# Substitutions in a minibinder against Apilactobacillus methylenetetrahydrofolate reductase

The target is methylenetetrahydrofolate reductase from Apilactobacillus: MMRSYLMSKQILSVEIAPDLLQIKSMRYYLNKWQPDFVSISNLSRFSFDNITQCASYIQKALNIPVVIHLTGISHNKREIDESLKILRQNNISNLLLLRGDKHGHIKNYFPYANELVKYVKSKNDKFKIMGACYPEVHPEAQSLIEDIQHLKTKVNAGCTQLISQMFFDNQKYYQFIKETNKQNIKVPILAGIMPITEMQTVNWLKKIKMDIPQFIQNNNDLKQAGIKFTIEQINDLYKNNVDGIHLYTMNNWSATDEIIKNIKRSELNE

The starting binder is: MSEEDKITLEFLVGSLKETLAFIRKENPEAYNKIFKAVFGHEPDEELAEKQAEKLLKEYSSDELIKAYKDILKLYKALQ

All structures and binding outcomes here are computed rather than measured, and may be mistaken.

## Step 1

What does I7L do in the binder's first helix? It is predicted to be advantageous and becomes the baseline, the design that further substitutions build on. Both side chains rest against target Y57, K60 and A61. Leucine's different branching may seat the helix better, since binder E4, T8 and S15 gain contacts with target L62, I23 and L20, respectively.

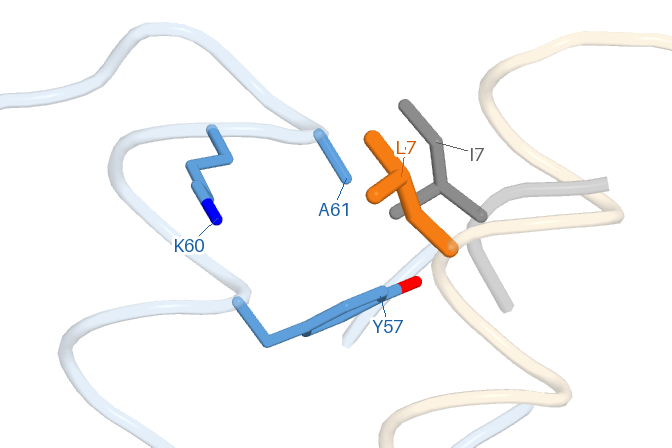
I7L beside target Y57, K60 and A61, with the old side chain gray, the new one orange and target residues blue. These views use one predicted model apiece and draw its polar contacts as dashes; only those that persist from model to model count as bonds in the text.

## Step 2

How does the binder fare with F11R/Y68F? The pair is predicted to be severely damaging. In the baseline, F11 nestles among target L20, I23, Q53, C54 and Y57, while binder Y68 meets target L20 and L21. The variant cannot be placed reliably. A charge in that largely nonpolar patch is a plausible cause, although the substitutions are not separated.

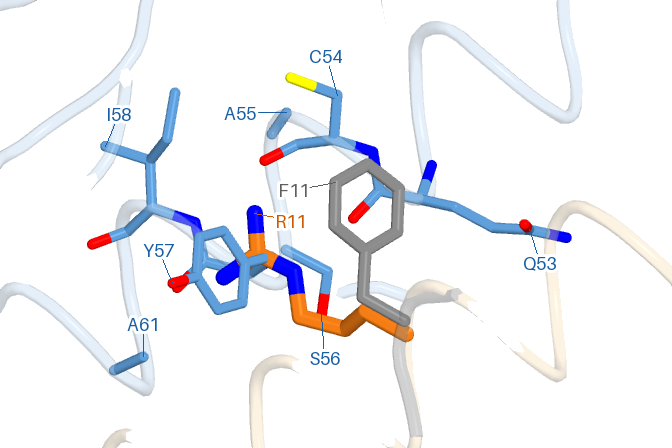
F11R laid onto the earlier pose, near target Q53, C54, Y57 and I58.

## Step 3

What follows from S15I/T19G in the first helix? The prediction is heavily damaging, with no dependable bound arrangement. Binder S15 touches target L20 and hydrogen-bonds to target Q53, whereas binder T19 has no lasting contact. Isoleucine removes a hydroxyl and glycine can loosen a helix, so either could contribute.

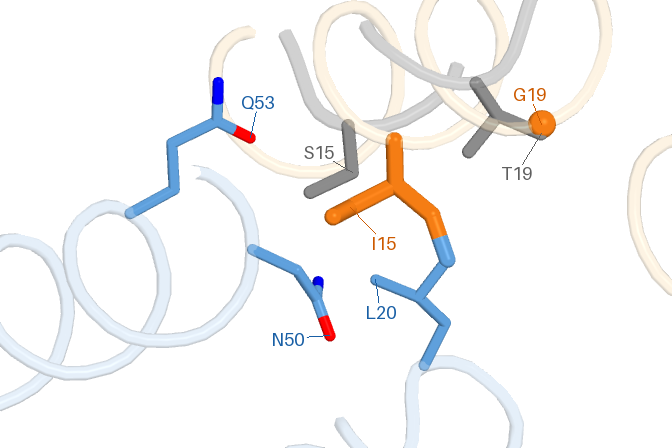
S15I/T19G with target L20, N50 and Q53.

## Step 4

What happens with F11K alone? It is predicted to be very damaging, leaving the binding geometry uncertain. Lysine replaces the ring lying against target L20, I23 and Y57 with a flexible, charged chain, which probably suits these hydrophobic neighbours poorly.

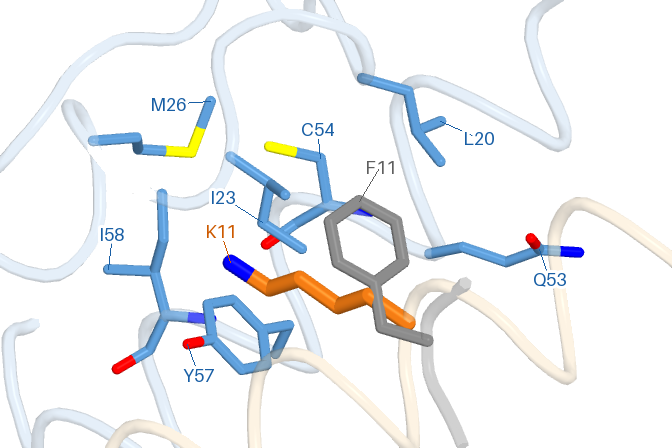
F11K laid onto the earlier pose, among target L20, I23, C54 and Y57.

## Step 5

How does L12Q, next along the binder, compare? A strongly damaging effect is predicted, and no convincing complex emerges. L12 lies against target L20 and I23, where a polar amide would likely give up water without finding hydrogen-bond partners.

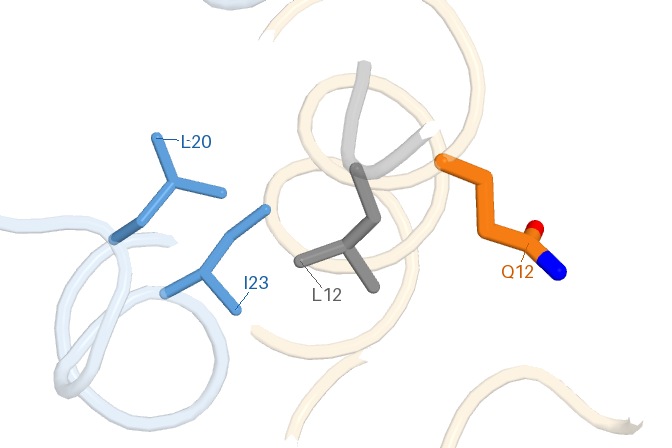
L12Q laid onto the earlier pose, beside target L20 and I23.

## Step 6

What does F11Y bring? It is predicted to be highly advantageous and joins the baseline. Tyrosine keeps an aromatic ring against the same target residues: L20, I23, Q53, C54 and Y57. These unchanged contacts do not explain the size of the gain.

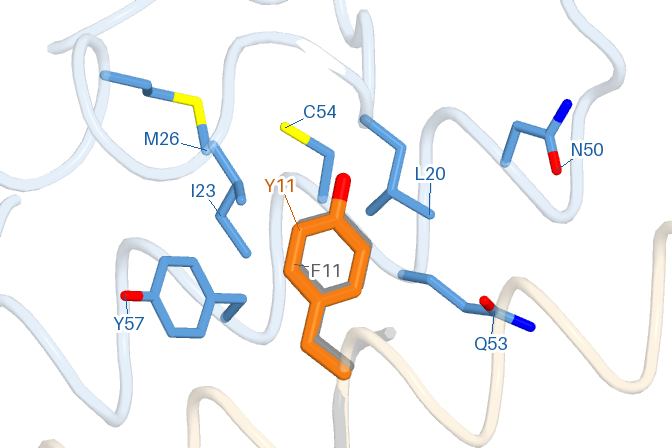
F11Y among target L20, I23, Q53, C54 and Y57.

## Step 7

Does E18N alter the outcome? It is predicted to be tolerated, with essentially no change, and is not kept. Binder E18 sits near the similarly negative target D49. Asparagine removes that pairing but only grazes target D49 and Q53, suggesting that relieving the repulsion achieves little by itself.

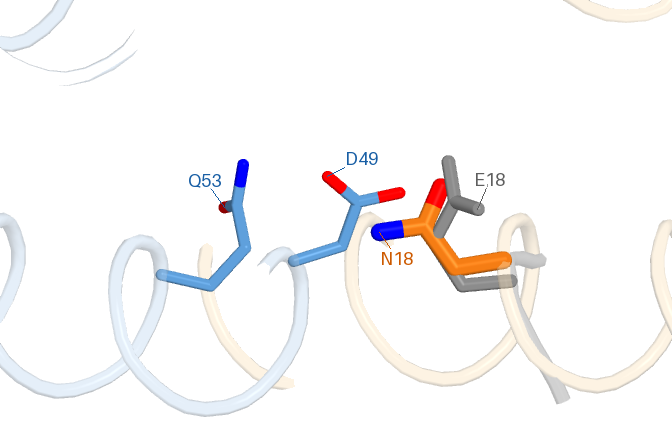
E18N near target D49 and Q53.

## Step 8

What comes of T8F/Y68M? Together they are predicted to be severely damaging. Binder F8 lies against target I23, R27 and Y57 but lacks threonine's hydrogen bonds to the latter two. Binder M68 retains target L20 and loses L21, which binder L72 now touches. Binder Y11 also leaves target L20, and binder E4 leaves target N31 and L62. Either the lost hydrogen bonds or the lost ring could matter.

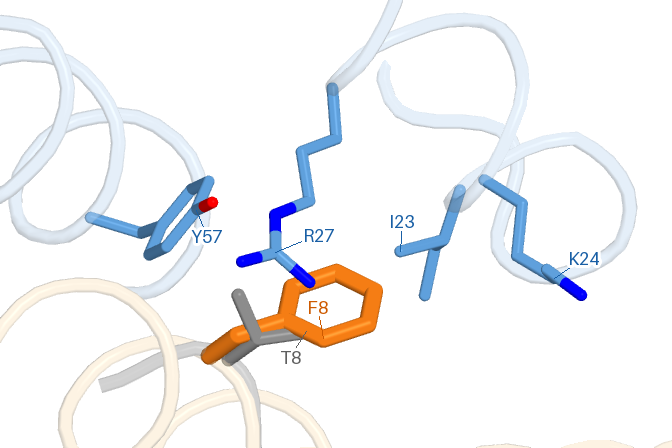
T8F with target I23, K24, R27 and Y57.

## Step 9

How does T8D perform? Aspartate here is predicted to be very damaging, and the binder has no reliable placement. Threonine hydrogen-bonds to target R27 and Y57 while touching I23. A short carboxylate may fit this partly nonpolar site badly, despite the nearby arginine.

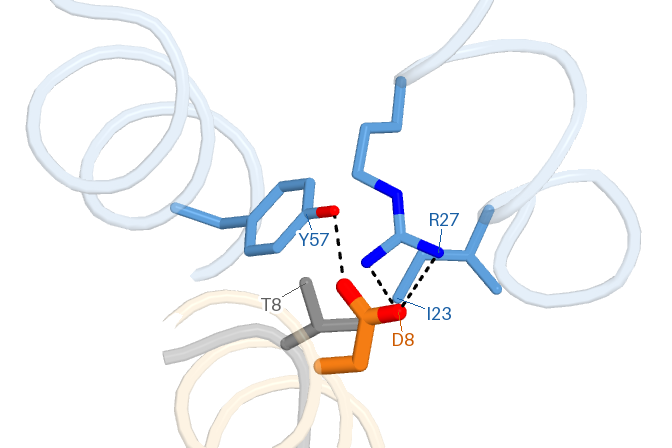
T8D with target I23, R27 and Y57.

## Step 10

What is the effect of E18S/S61E? The combination is predicted to be advantageous, and both substitutions carry forward. Binder S18 trades the repulsion from target D49 for a hydrogen bond to target Q53. On the fourth helix, E61 forms a salt bridge with target R27, where serine had no stable partner.

Either gain may offset the losses: binder D5 gives up its bridge to target R27, and binder E4 and T8 part from target L62 and I23, respectively.

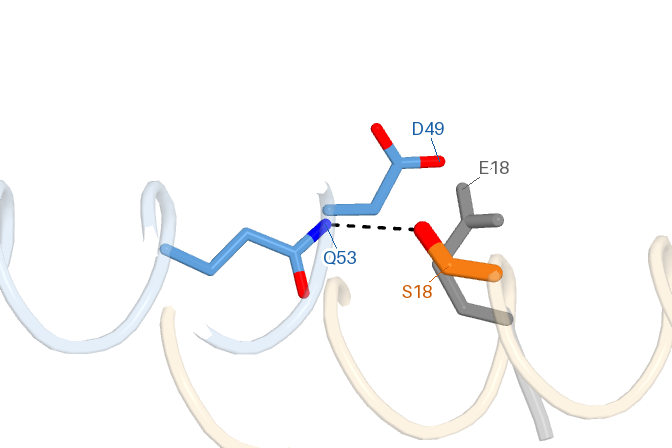
E18S near target D49 and Q53.

## Step 11

Where does E4I/L55H leave the design? This pair is predicted to be advantageous and sets the new baseline. Binder I4 loses glutamate's hydrogen bond to target N31 but stays against target R27, perhaps suiting arginine's nonpolar stem. Binder I65 also gains contact with target L21. Neither residue at binder position 55 steadily touches the target, though an indirect contribution remains possible.

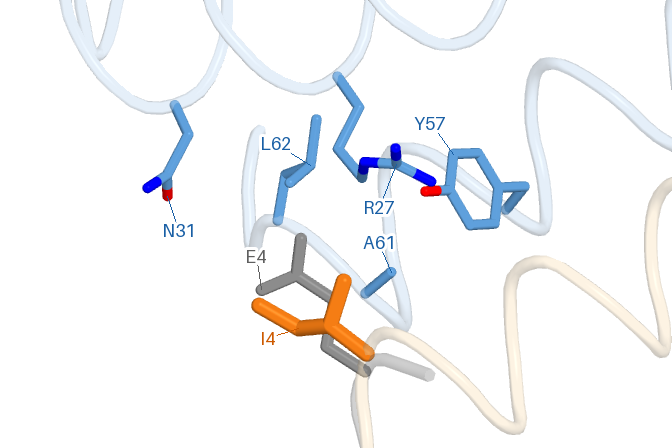
E4I near target R27, N31 and L62.

## Step 12

What do the conservative substitutions S15T/E61D do? They are predicted to be damaging. Binder T15 still engages target L20 and Q53, but D61 loses both the bridge to target R27 and the contact with target K24. Binder I65 also slips from target L21 and K24. Aspartate may be too short, although threonine could share the blame.

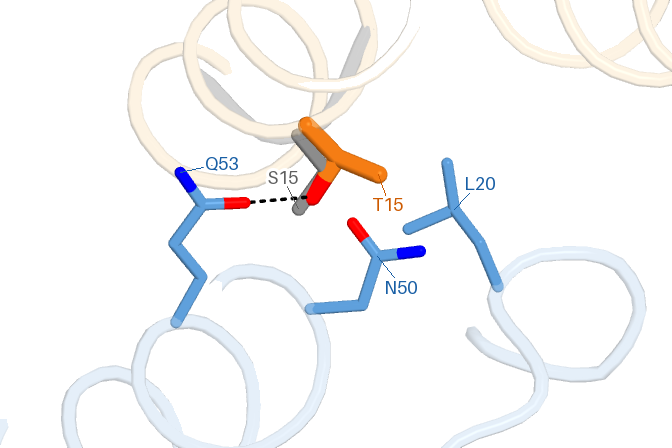
S15T with target L20, N50 and Q53.

## Step 13

What happens when Y11F restores the original ring? The reversal is predicted to be tolerated, with little difference, so the baseline keeps Y11. The ring's partners are unchanged, while binder L12 loses target I23 and binder I65 loses target L21. Set beside step 6, this suggests that the hydroxyl's value depends on the rest of the binder.

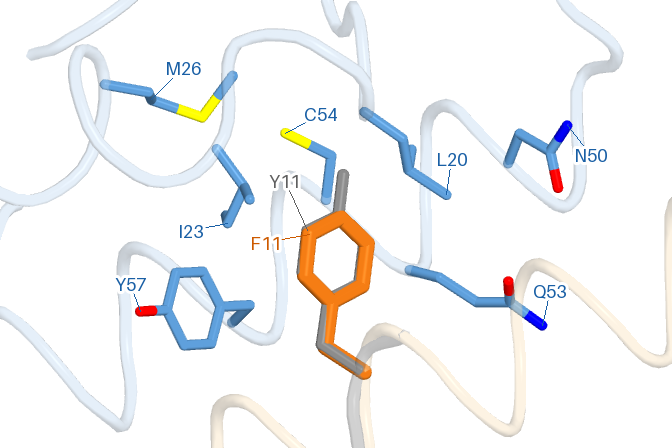
Y11F among target L20, I23, Q53, C54 and Y57.

## Step 14

How does the fourth helix respond to E61R/Y68M? The predicted effect is strongly damaging. Binder R61 faces target R27 with a like charge, replacing a salt bridge. Binder M68 still touches target L20 and L21, and binder T19 gains a hydrogen bond to target N50, but binder I65 loses target L21, I23 and K24. Repulsion is a reasonable explanation, though Y68M is never tested alone.

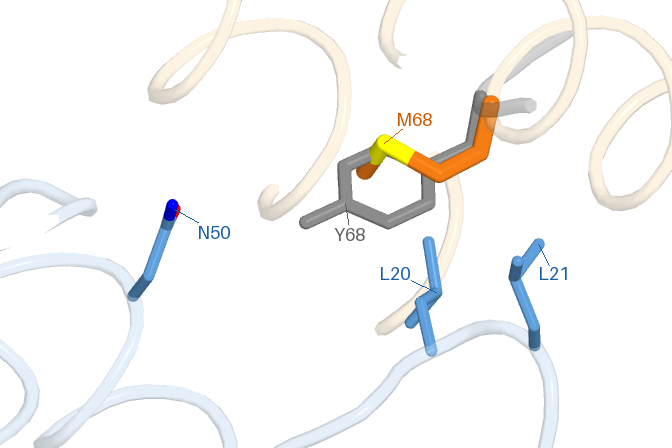
Y68M beside target L20, L21 and N50.

## Step 15

What does T8E do? It is predicted to be tolerated, roughly matching the baseline, which retains T8. Binder E8 bridges to target R27, hydrogen-bonds to target Y57 and touches target I23. Binder D5 also bridges to R27, but binder E61 loses its bridge and I65 loses some packing, so the effects may cancel. Glutamate's longer reach could explain the contrast with aspartate, although the baseline also differs.

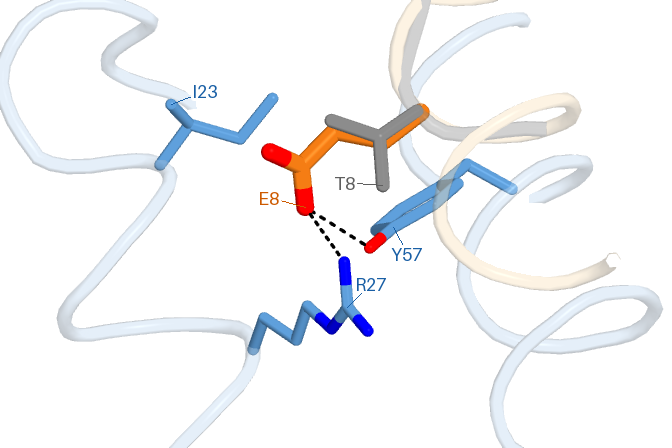
T8E with target I23, R27 and Y57.

## The resulting design and the target's preferences

The best design carries E4I/I7L/F11Y/E18S/L55H/S61E, together predicted to be highly advantageous over the start, with a confidently modelled interface.

Its sequence is: MSEIDKLTLEYLVGSLKSTLAFIRKENPEAYNKIFKAVFGHEPDEELAEKQAEKHLKEYSEDELIKAYKDILKLYKALQ

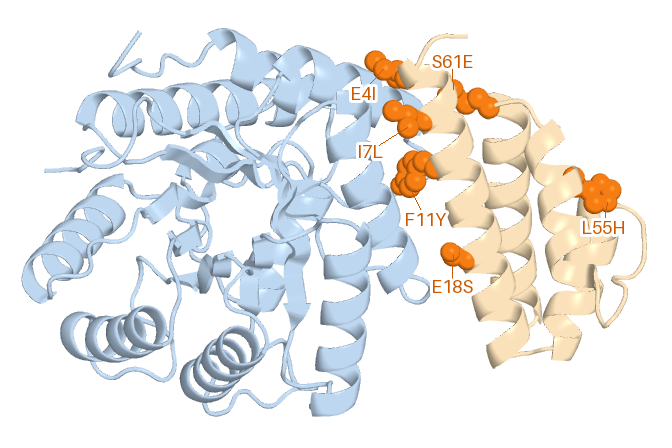
The final complex, with the target pale blue, the binder pale orange and side chains that differ from the start as orange spheres.

The predictions favor a hydrophobic core on the binder's first helix: tyrosine or phenylalanine at 11 against target L20, I23, C54 and Y57, flanked by leucines at 7 and 12. On the binder's fourth helix, I65 and Y68 extend this packing around target L20, L21 and I23.

Around that core, they favor polar side chains of suitable reach. Threonine or glutamate at binder position 8 engages target R27 and Y57, and serines at 15 and 18 hydrogen-bond to target Q53. Binder E61 and D62 pair with target R27 and K24, while binder I4 rests against R27. Support for binder I4, S15, S18, E61 and Y68 comes only from paired substitutions.

The predictions argue against positive charge at binder position 11, glutamine at 12 and aspartate at 8. Less certainly, they also disfavor phenylalanine at 8, branched side chains at 15, aspartate or arginine at 61, and methionine at 68.